Redesigning a minibinder for a sponge Arf-GAP protein

A lone tyrosine sits in a loop of the target site, among many leucines and isoleucines and a scattering of polar and charged residues. The target is an Arf-GAP domain-containing protein from Amphimedon queenslandica, and the sequence may cover just one domain.

Target sequence: LSVGLEFLDVPGNDKCADCSSSNPKWASINLGILLCIDCSGLHRSLGVHISKVRSVTLDDWDVEHQKIMCSLGNSKVNKILEYDIPSHVRKPVPSSP

The binder has 63 residues and three helices.

Starting binder: QNFPPVITALAAFILSSKDPDKAAEEVLKRIDELLKDVPDKELAKELKKNFKNIIRKIIKMSQ

Structure prediction before any mutation:
Amino acid sequence: LSVGLEFLDVPGNDKCADCSSSNPKWASINLGILLCIDCSGLHRSLGVHISKVRSVTLDDWDVEHQKIMCSLGNSKVNKILEYDIPSHVRKPVPSSP
Amino acid sequence: QNFPPVITALAAFILSSKDPDKAAEEVLKRIDELLKDVPDKELAKELKKNFKNIIRKIIKMSQ
């Protein structure tokens, strides 16, 4: 069984990519992110063209999907999606250390 | 339309642009930088296609 999948250790994957809830048990395999159950439901409502949701613990994981999750992850995807967005459009998080 | 936060930021950037197609190309350039670290180049091409389709869907859903 793949309960301890390696992509769970990728930086940022210990918290939901959307809401930061701890220990997310769902994933979007086409976005490469981990999600809590509530946020995964929102992703499901958008359709598989936007987000393909899998359960970390209840679904089978083939090698291709595991590669996606290991290659991306919450930290990388959030960094890419927020990189050039004006700060006044987002939560007030100054990201220039 | 109610997007998840990870998608909301992308949608806001693209849809607030005067030229959404140009903004989408800029996002895809950033995605290319991310995917350079993916050793499986066929997987990287499929991921890029995935993001392109998401971007097009976001634009279409806003119209």

All structures and binding outcomes here come from computation, not from measurement. Each mutant is made from, and compared with, the current lead, meaning the best design so far. Changes are always in the binder.

What does I7T/L34F do to the starting binder? I7 in helix 1 touches target L31, and L34 in helix 2 lies against target L72, K76 and I80.

Prediction: The predicted effect is strongly negative, and the mutant cannot be placed reliably on the target. Threonine may give up nonpolar contact, or phenylalanine may crowd the target helices.

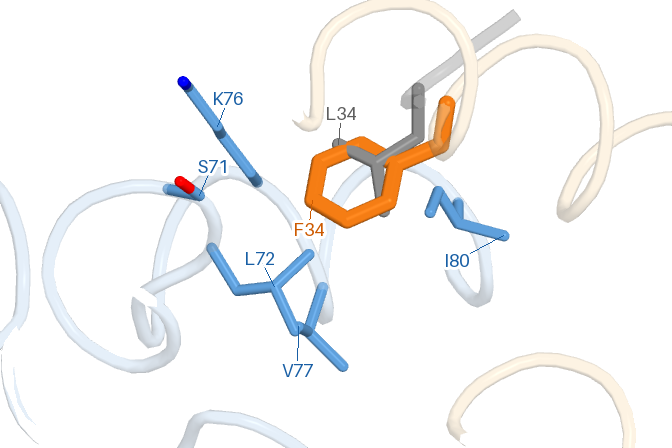
L34F beside target L72, K76 and I80, with the old side chain gray, the new one orange and target residues blue. The close-ups each come from a single predicted structure, whose polar contacts are dashed; the text counts only contacts that most of the models share.

How does E26Q/F51M fare? E26 in helix 2 has no lasting contact with the target, while F51 in helix 3 rests on target L31.

Prediction: The pair is predicted to weaken binding. No dependable arrangement emerges, so a need for an aromatic ring at position 51 is only an inference.

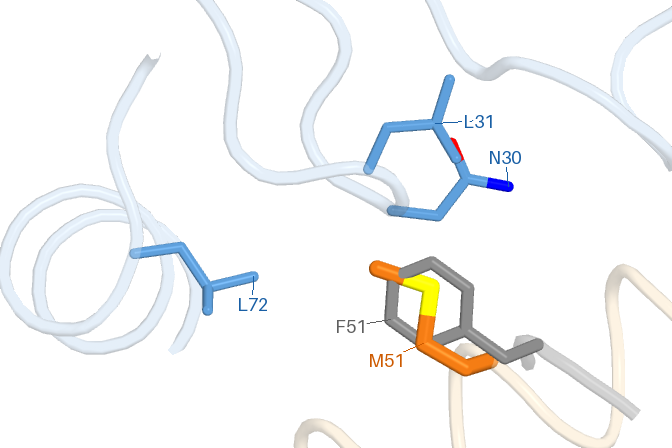
F51M near target N30, L31 and L72.

What follows from P4V/F13Y? P4, in the opening loop, meets target L42, H43 and L46, and F13 in helix 1 touches target I85.

Prediction: These changes are predicted to be harmful, and the binder's placement becomes uncertain. Proline's rigid ring may shape the loop, though the tyrosine could also be responsible.

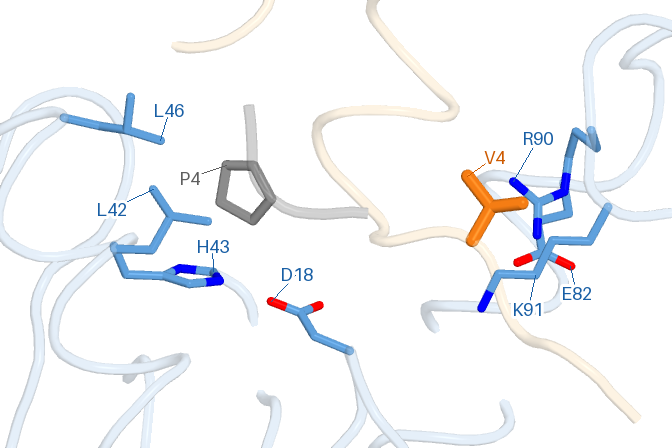
P4V, overlaid on the earlier design's pose, near target L42, H43 and L46.

What about L10M/L34Q? L10 in helix 1 contacts target L81, and L34 lies against target L72, K76 and I80.

Prediction: This mutant is predicted to strengthen binding greatly and becomes the current lead. M10 reaches target L81 and Y83, while Q34 keeps target I80 and makes a backbone hydrogen bond with target K76. That bond and methionine's flexibility may both contribute, but their effects cannot be separated.

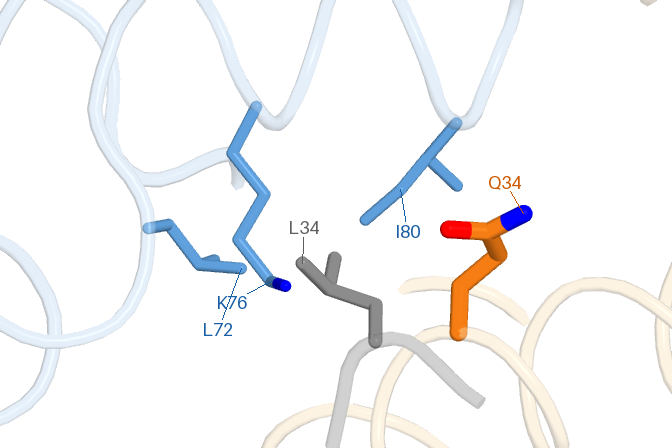
L34Q beside target L72, K76 and I80.

How does helix 3 respond to L47I/K57E? L47 touches target I68 and L72, and K57 touches target H49 and I50.

Prediction: The predicted effect is positive, and both changes are kept. Each new residue retains the same partners, while binder I7 gains target L31 and binder M61 gains target I50. Glutamate may suit the histidine better than lysine does, though the contacts do not settle this.

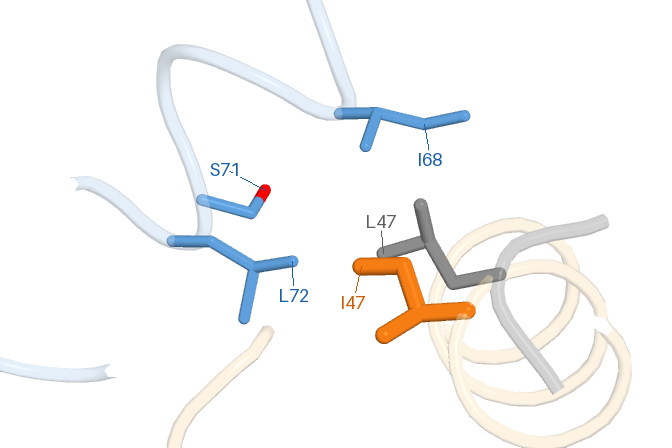
L47I beside target I68, S71 and L72.

Does E57S matter? The glutamate it replaces lies against target H49 and I50.

Prediction: The change is predicted to be harmless but brings no gain, so E57 stays. Serine touches the same residues, suggesting that this position needs neither length nor negative charge.

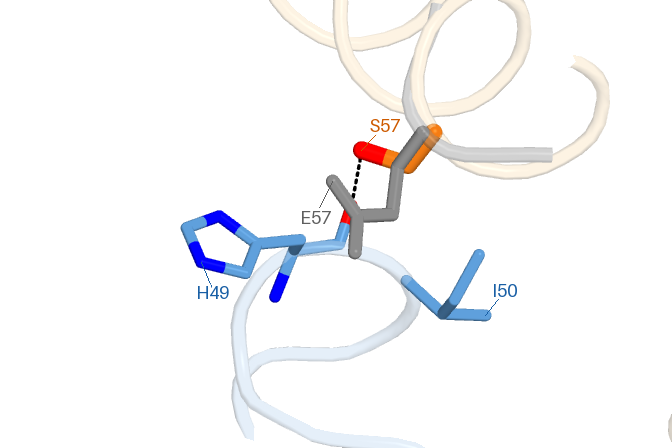
E57S next to target H49 and I50.

What is the effect of P5S? P5 begins helix 1 and rests on target D18.

Prediction: Serine is predicted to weaken binding. It still touches target D18, but the binder shifts and its F51 loses target L81. A polar, more flexible residue may seat the helix less well.

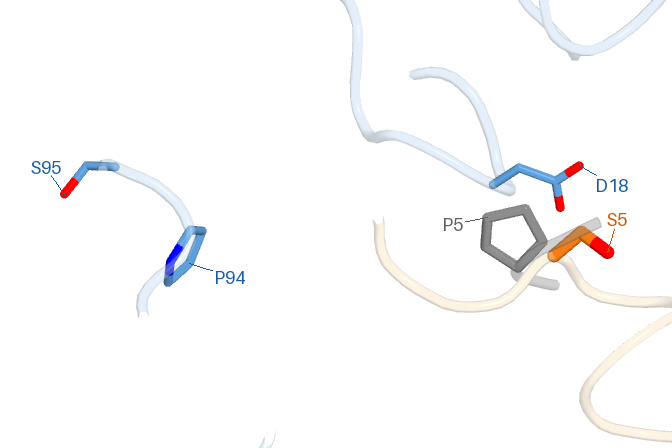
P5S with target D18, P94 and S95.

How does P5A/Q34E compare? P5 touches target D18, while Q34 contacts target I80 and has its backbone hydrogen bond with target K76.

Prediction: The predicted effect is about neutral, and the current lead stands. A5 adds a backbone hydrogen bond to target D18, plausibly because alanine has the amide hydrogen that proline lacks. E34 keeps glutamine's contacts. Both changes may be neutral, or they may offset each other.

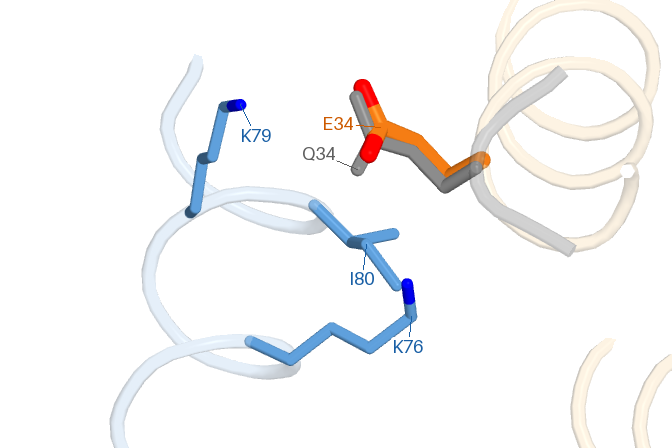
Q34E beside target K76, K79 and I80.

What does A9E/M10I do in helix 1? A9 only grazes target L81 and I85, and M10 leans on target L81.

Prediction: Together they are predicted to be harmful. E9 reaches target Y83 and I10 keeps target L81, while binder I7 trades target L31 for L46 and I50. A charge near nonpolar residues, or a stiffer branched side chain, may displace the helix.

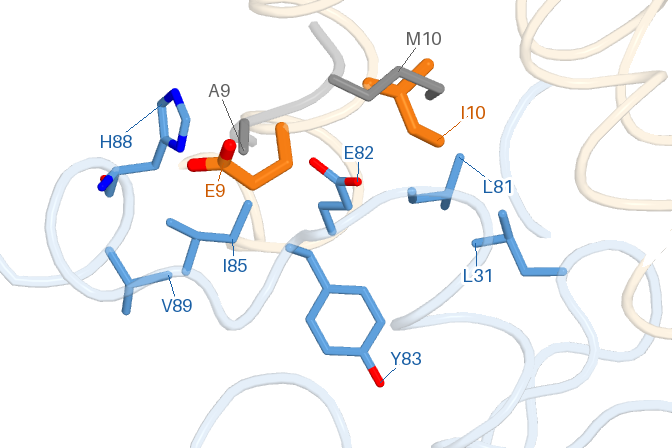
A9E/M10I near target L31, L81, E82, Y83 and I85.

What happens with F3A/N50F? F3 in the opening loop brushes target L46 and I50, and N50 in helix 3 sits against target N30.

Prediction: The pair is predicted to weaken binding sharply. A3 has no consistent contact, while F50 touches target N30 and I68. The contacts do not explain so large a drop, though a bulky ring may fit poorly beside the target's polar asparagine.

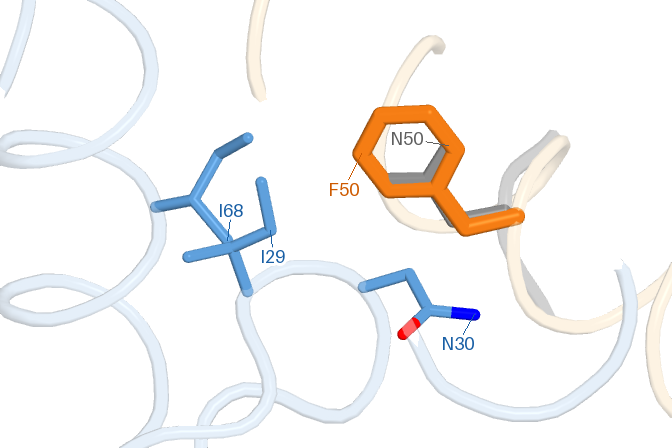
N50F near target I29, N30 and I68.

How does P5A/V27I fare? P5 rests on target D18, and V27 in helix 2 makes no regular contact with the target.

Prediction: This combination is predicted to be helpful and becomes the current lead. The binder shifts, the A5 backbone bonds to target D18, and I27 reaches target L81. Since P5A brings no net gain alongside Q34E, isoleucine's extra carbon may matter, but neither change is tested alone.

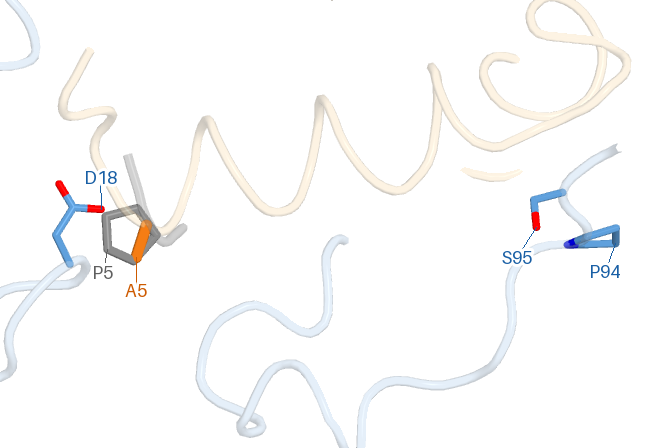
P5A with target D18, P94 and S95.

What does F51W do? In the current lead, F51 touches target L31.

Prediction: Tryptophan is predicted to strengthen binding and is carried forward. It contacts target L31, V77, I80 and L81 and hydrogen bonds to the target backbone at N30 and L31. The larger ring probably fills this nonpolar hollow better, while offering an NH donor that phenylalanine lacks.

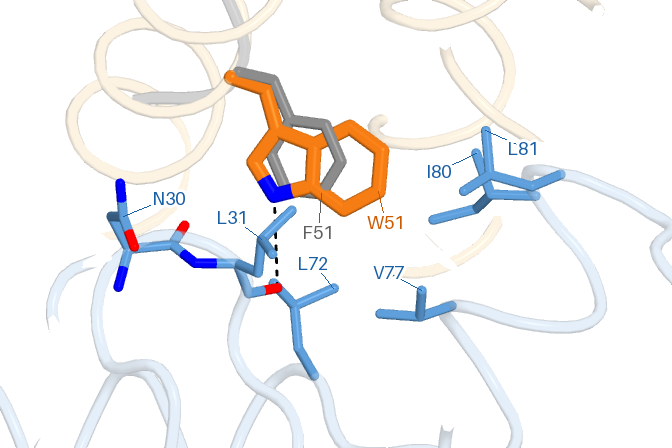
F51W among target N30, L31, V77, I80 and L81.

What comes of I27L/W51F? I27 touches target L81, and W51 spans target L31, V77, I80 and L81 while bonding to the target backbone.

Prediction: Here the predicted effect is negative. L27 touches target I80 as well as L81, but F51 keeps only target L31 and loses the hydrogen bonding. Given the previous mutant, removing tryptophan is the likely cause.

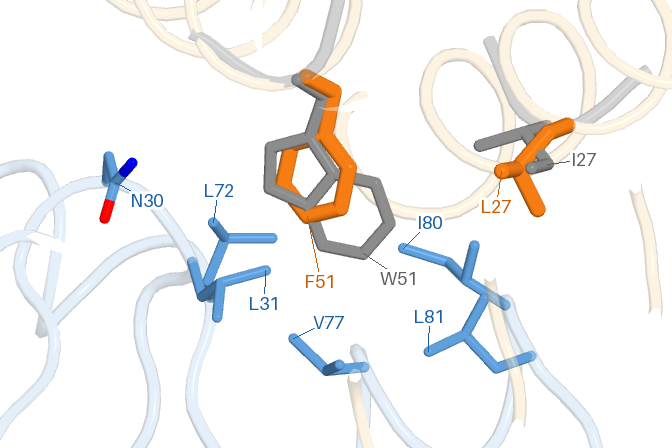
I27L/W51F among target N30, L31, V77, I80 and L81.

How does I31L/D40R compare? I31 in helix 2 contacts target I80, and loop residue D40 just skims target K67.

Prediction: The mutant is predicted to weaken binding. The new leucine keeps target I80, and R40 forms a salt bridge with target E64 but lies near the positive target K67. Repulsion may cancel the bridge's benefit, or leucine may fit less snugly.

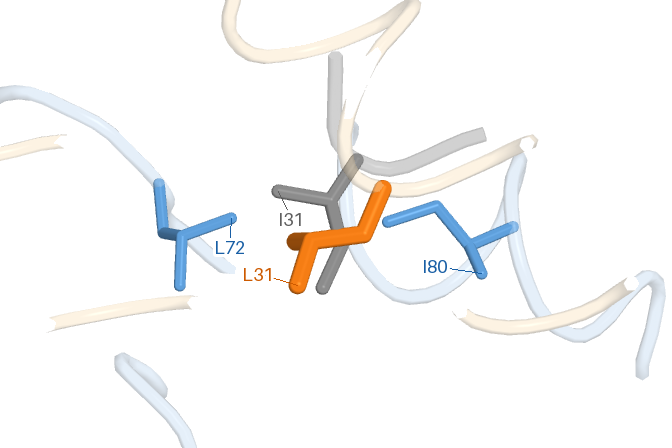
I31L beside target L72 and I80.

What is the effect of Q34M? Q34 lies against target K76, K79 and I80, with a backbone hydrogen bond to K76.

Prediction: Methionine is predicted to be harmful. It keeps target K76 and I80 but loses K79 and the hydrogen bond, and a new salt bridge from binder D40 to target K67 does not compensate. This position appears to favor a polar tip.

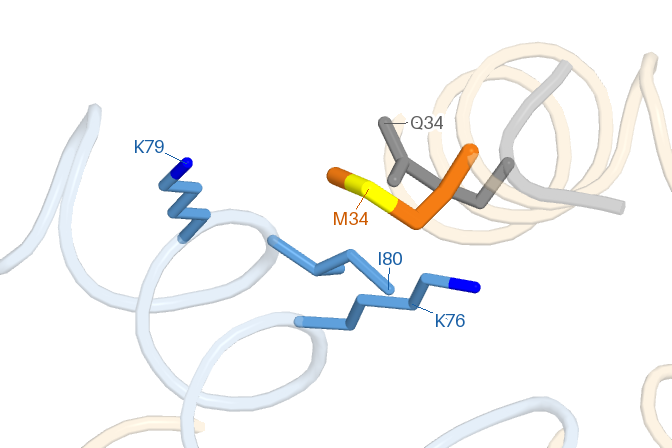
Q34M beside target K76, K79 and I80.

What about A9I/L43Y? A9 now contacts target L81 and Y83, and L43 in helix 3 rests on target K67 and I68.

Prediction: The predicted effect is negative. I9 only grazes target L81, and Y43 touches target E64 and K67 but leaves I68. Either larger side chain may be too bulky to preserve the original fit.

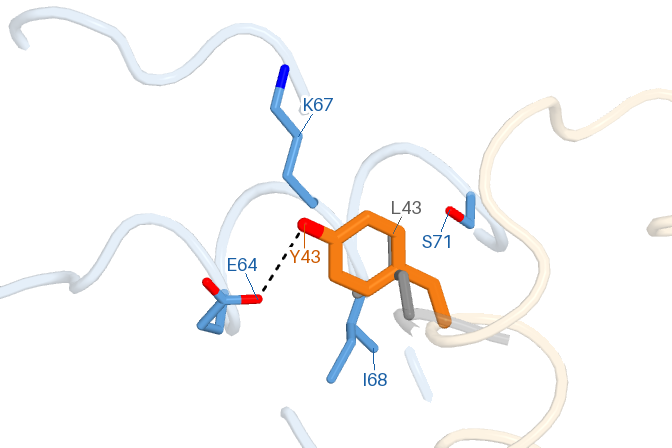
L43Y near target E64, K67, I68 and S71.

What happens with L35Y/L43E? L35 in helix 2 touches target S71, and L43 meets target K67 and I68.

Prediction: These changes are predicted to be very harmful, and no trustworthy complex results. Glutamate would plausibly put a charge against nonpolar target I68 and near acidic target E64, though tyrosine's bulk may also contribute.

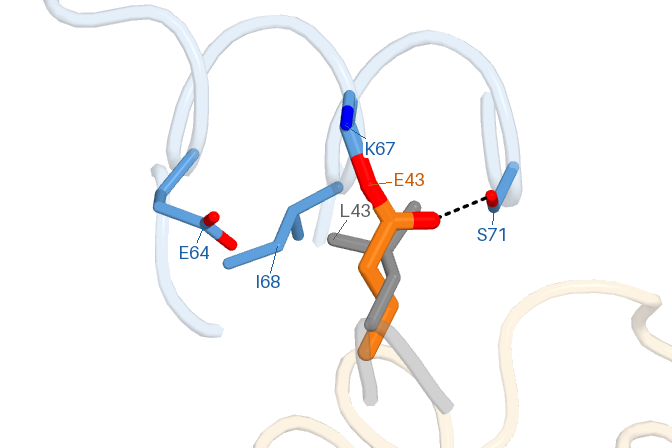
L43E near target E64, K67, I68 and S71.

How does V6M/V38N fare? V6 in helix 1 contacts target A17, L31, I33 and Y83 and has a backbone hydrogen bond to target D18. Loop residue V38 touches target S71.

Prediction: The pair is predicted to weaken binding. M6 keeps the backbone bond and gains target V77 and L81 but loses L31, while N38 hydrogen bonds to target S71. Binder A9 loses target L81, so methionine may crowd its neighbor, although the contacts give no clear cause.

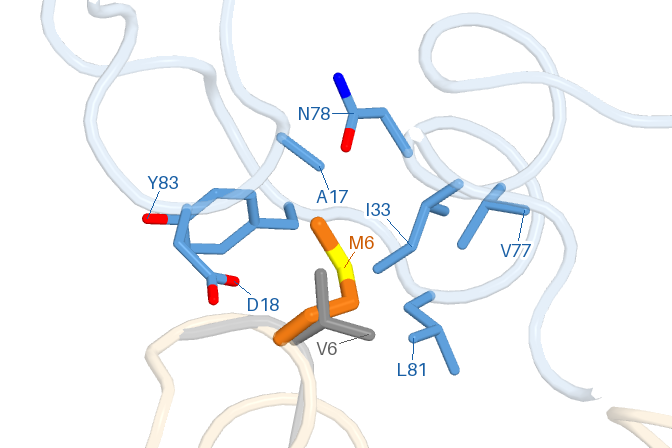
V6M among target A17, D18, I33, V77, L81 and Y83.

The best design overall carries P5A/L10M/V27I/L34Q/L47I/F51W/K57E. It is predicted to bind far better than the starting binder, and its interface is modelled with confidence.

Final binder: QNFPAVITAMAAFILSSKDPDKAAEEILKRIDEQLKDVPDKELAKEIKKNWKNIIREIIKMSQ

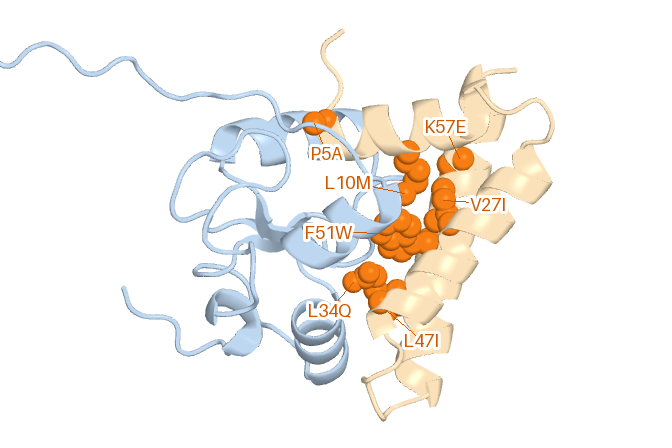
The whole final complex, with the target pale blue, the binder pale orange and side chains that differ from the start as orange spheres.

The predictions favor a binder that covers the nonpolar surface of target L31, V77, I80 and L81 and adds hydrogen bonds around it. Single changes give the clearest support for tryptophan at binder position 51 and a hydrogen-bonding residue such as glutamine at 34. Methionine at 10, isoleucine at 27 and 47, and alanine at 5 are supported only as members of pairs. In the model, binder A5 and V6 hold target D18 through backbone bonds, binder P4 meets target L42, H43 and L46, and binder L43 and I47 cover target I68. Position 57 accepts glutamate or serine.

The predictions disfavor serine at binder position 5, methionine at 34 and the smaller residues tried at 51. With less certainty, because these changes come in pairs, they also argue against charge or extra bulk at 9 and 43, a longer side chain at 6, and aromatic rings at 34, 35 and 50.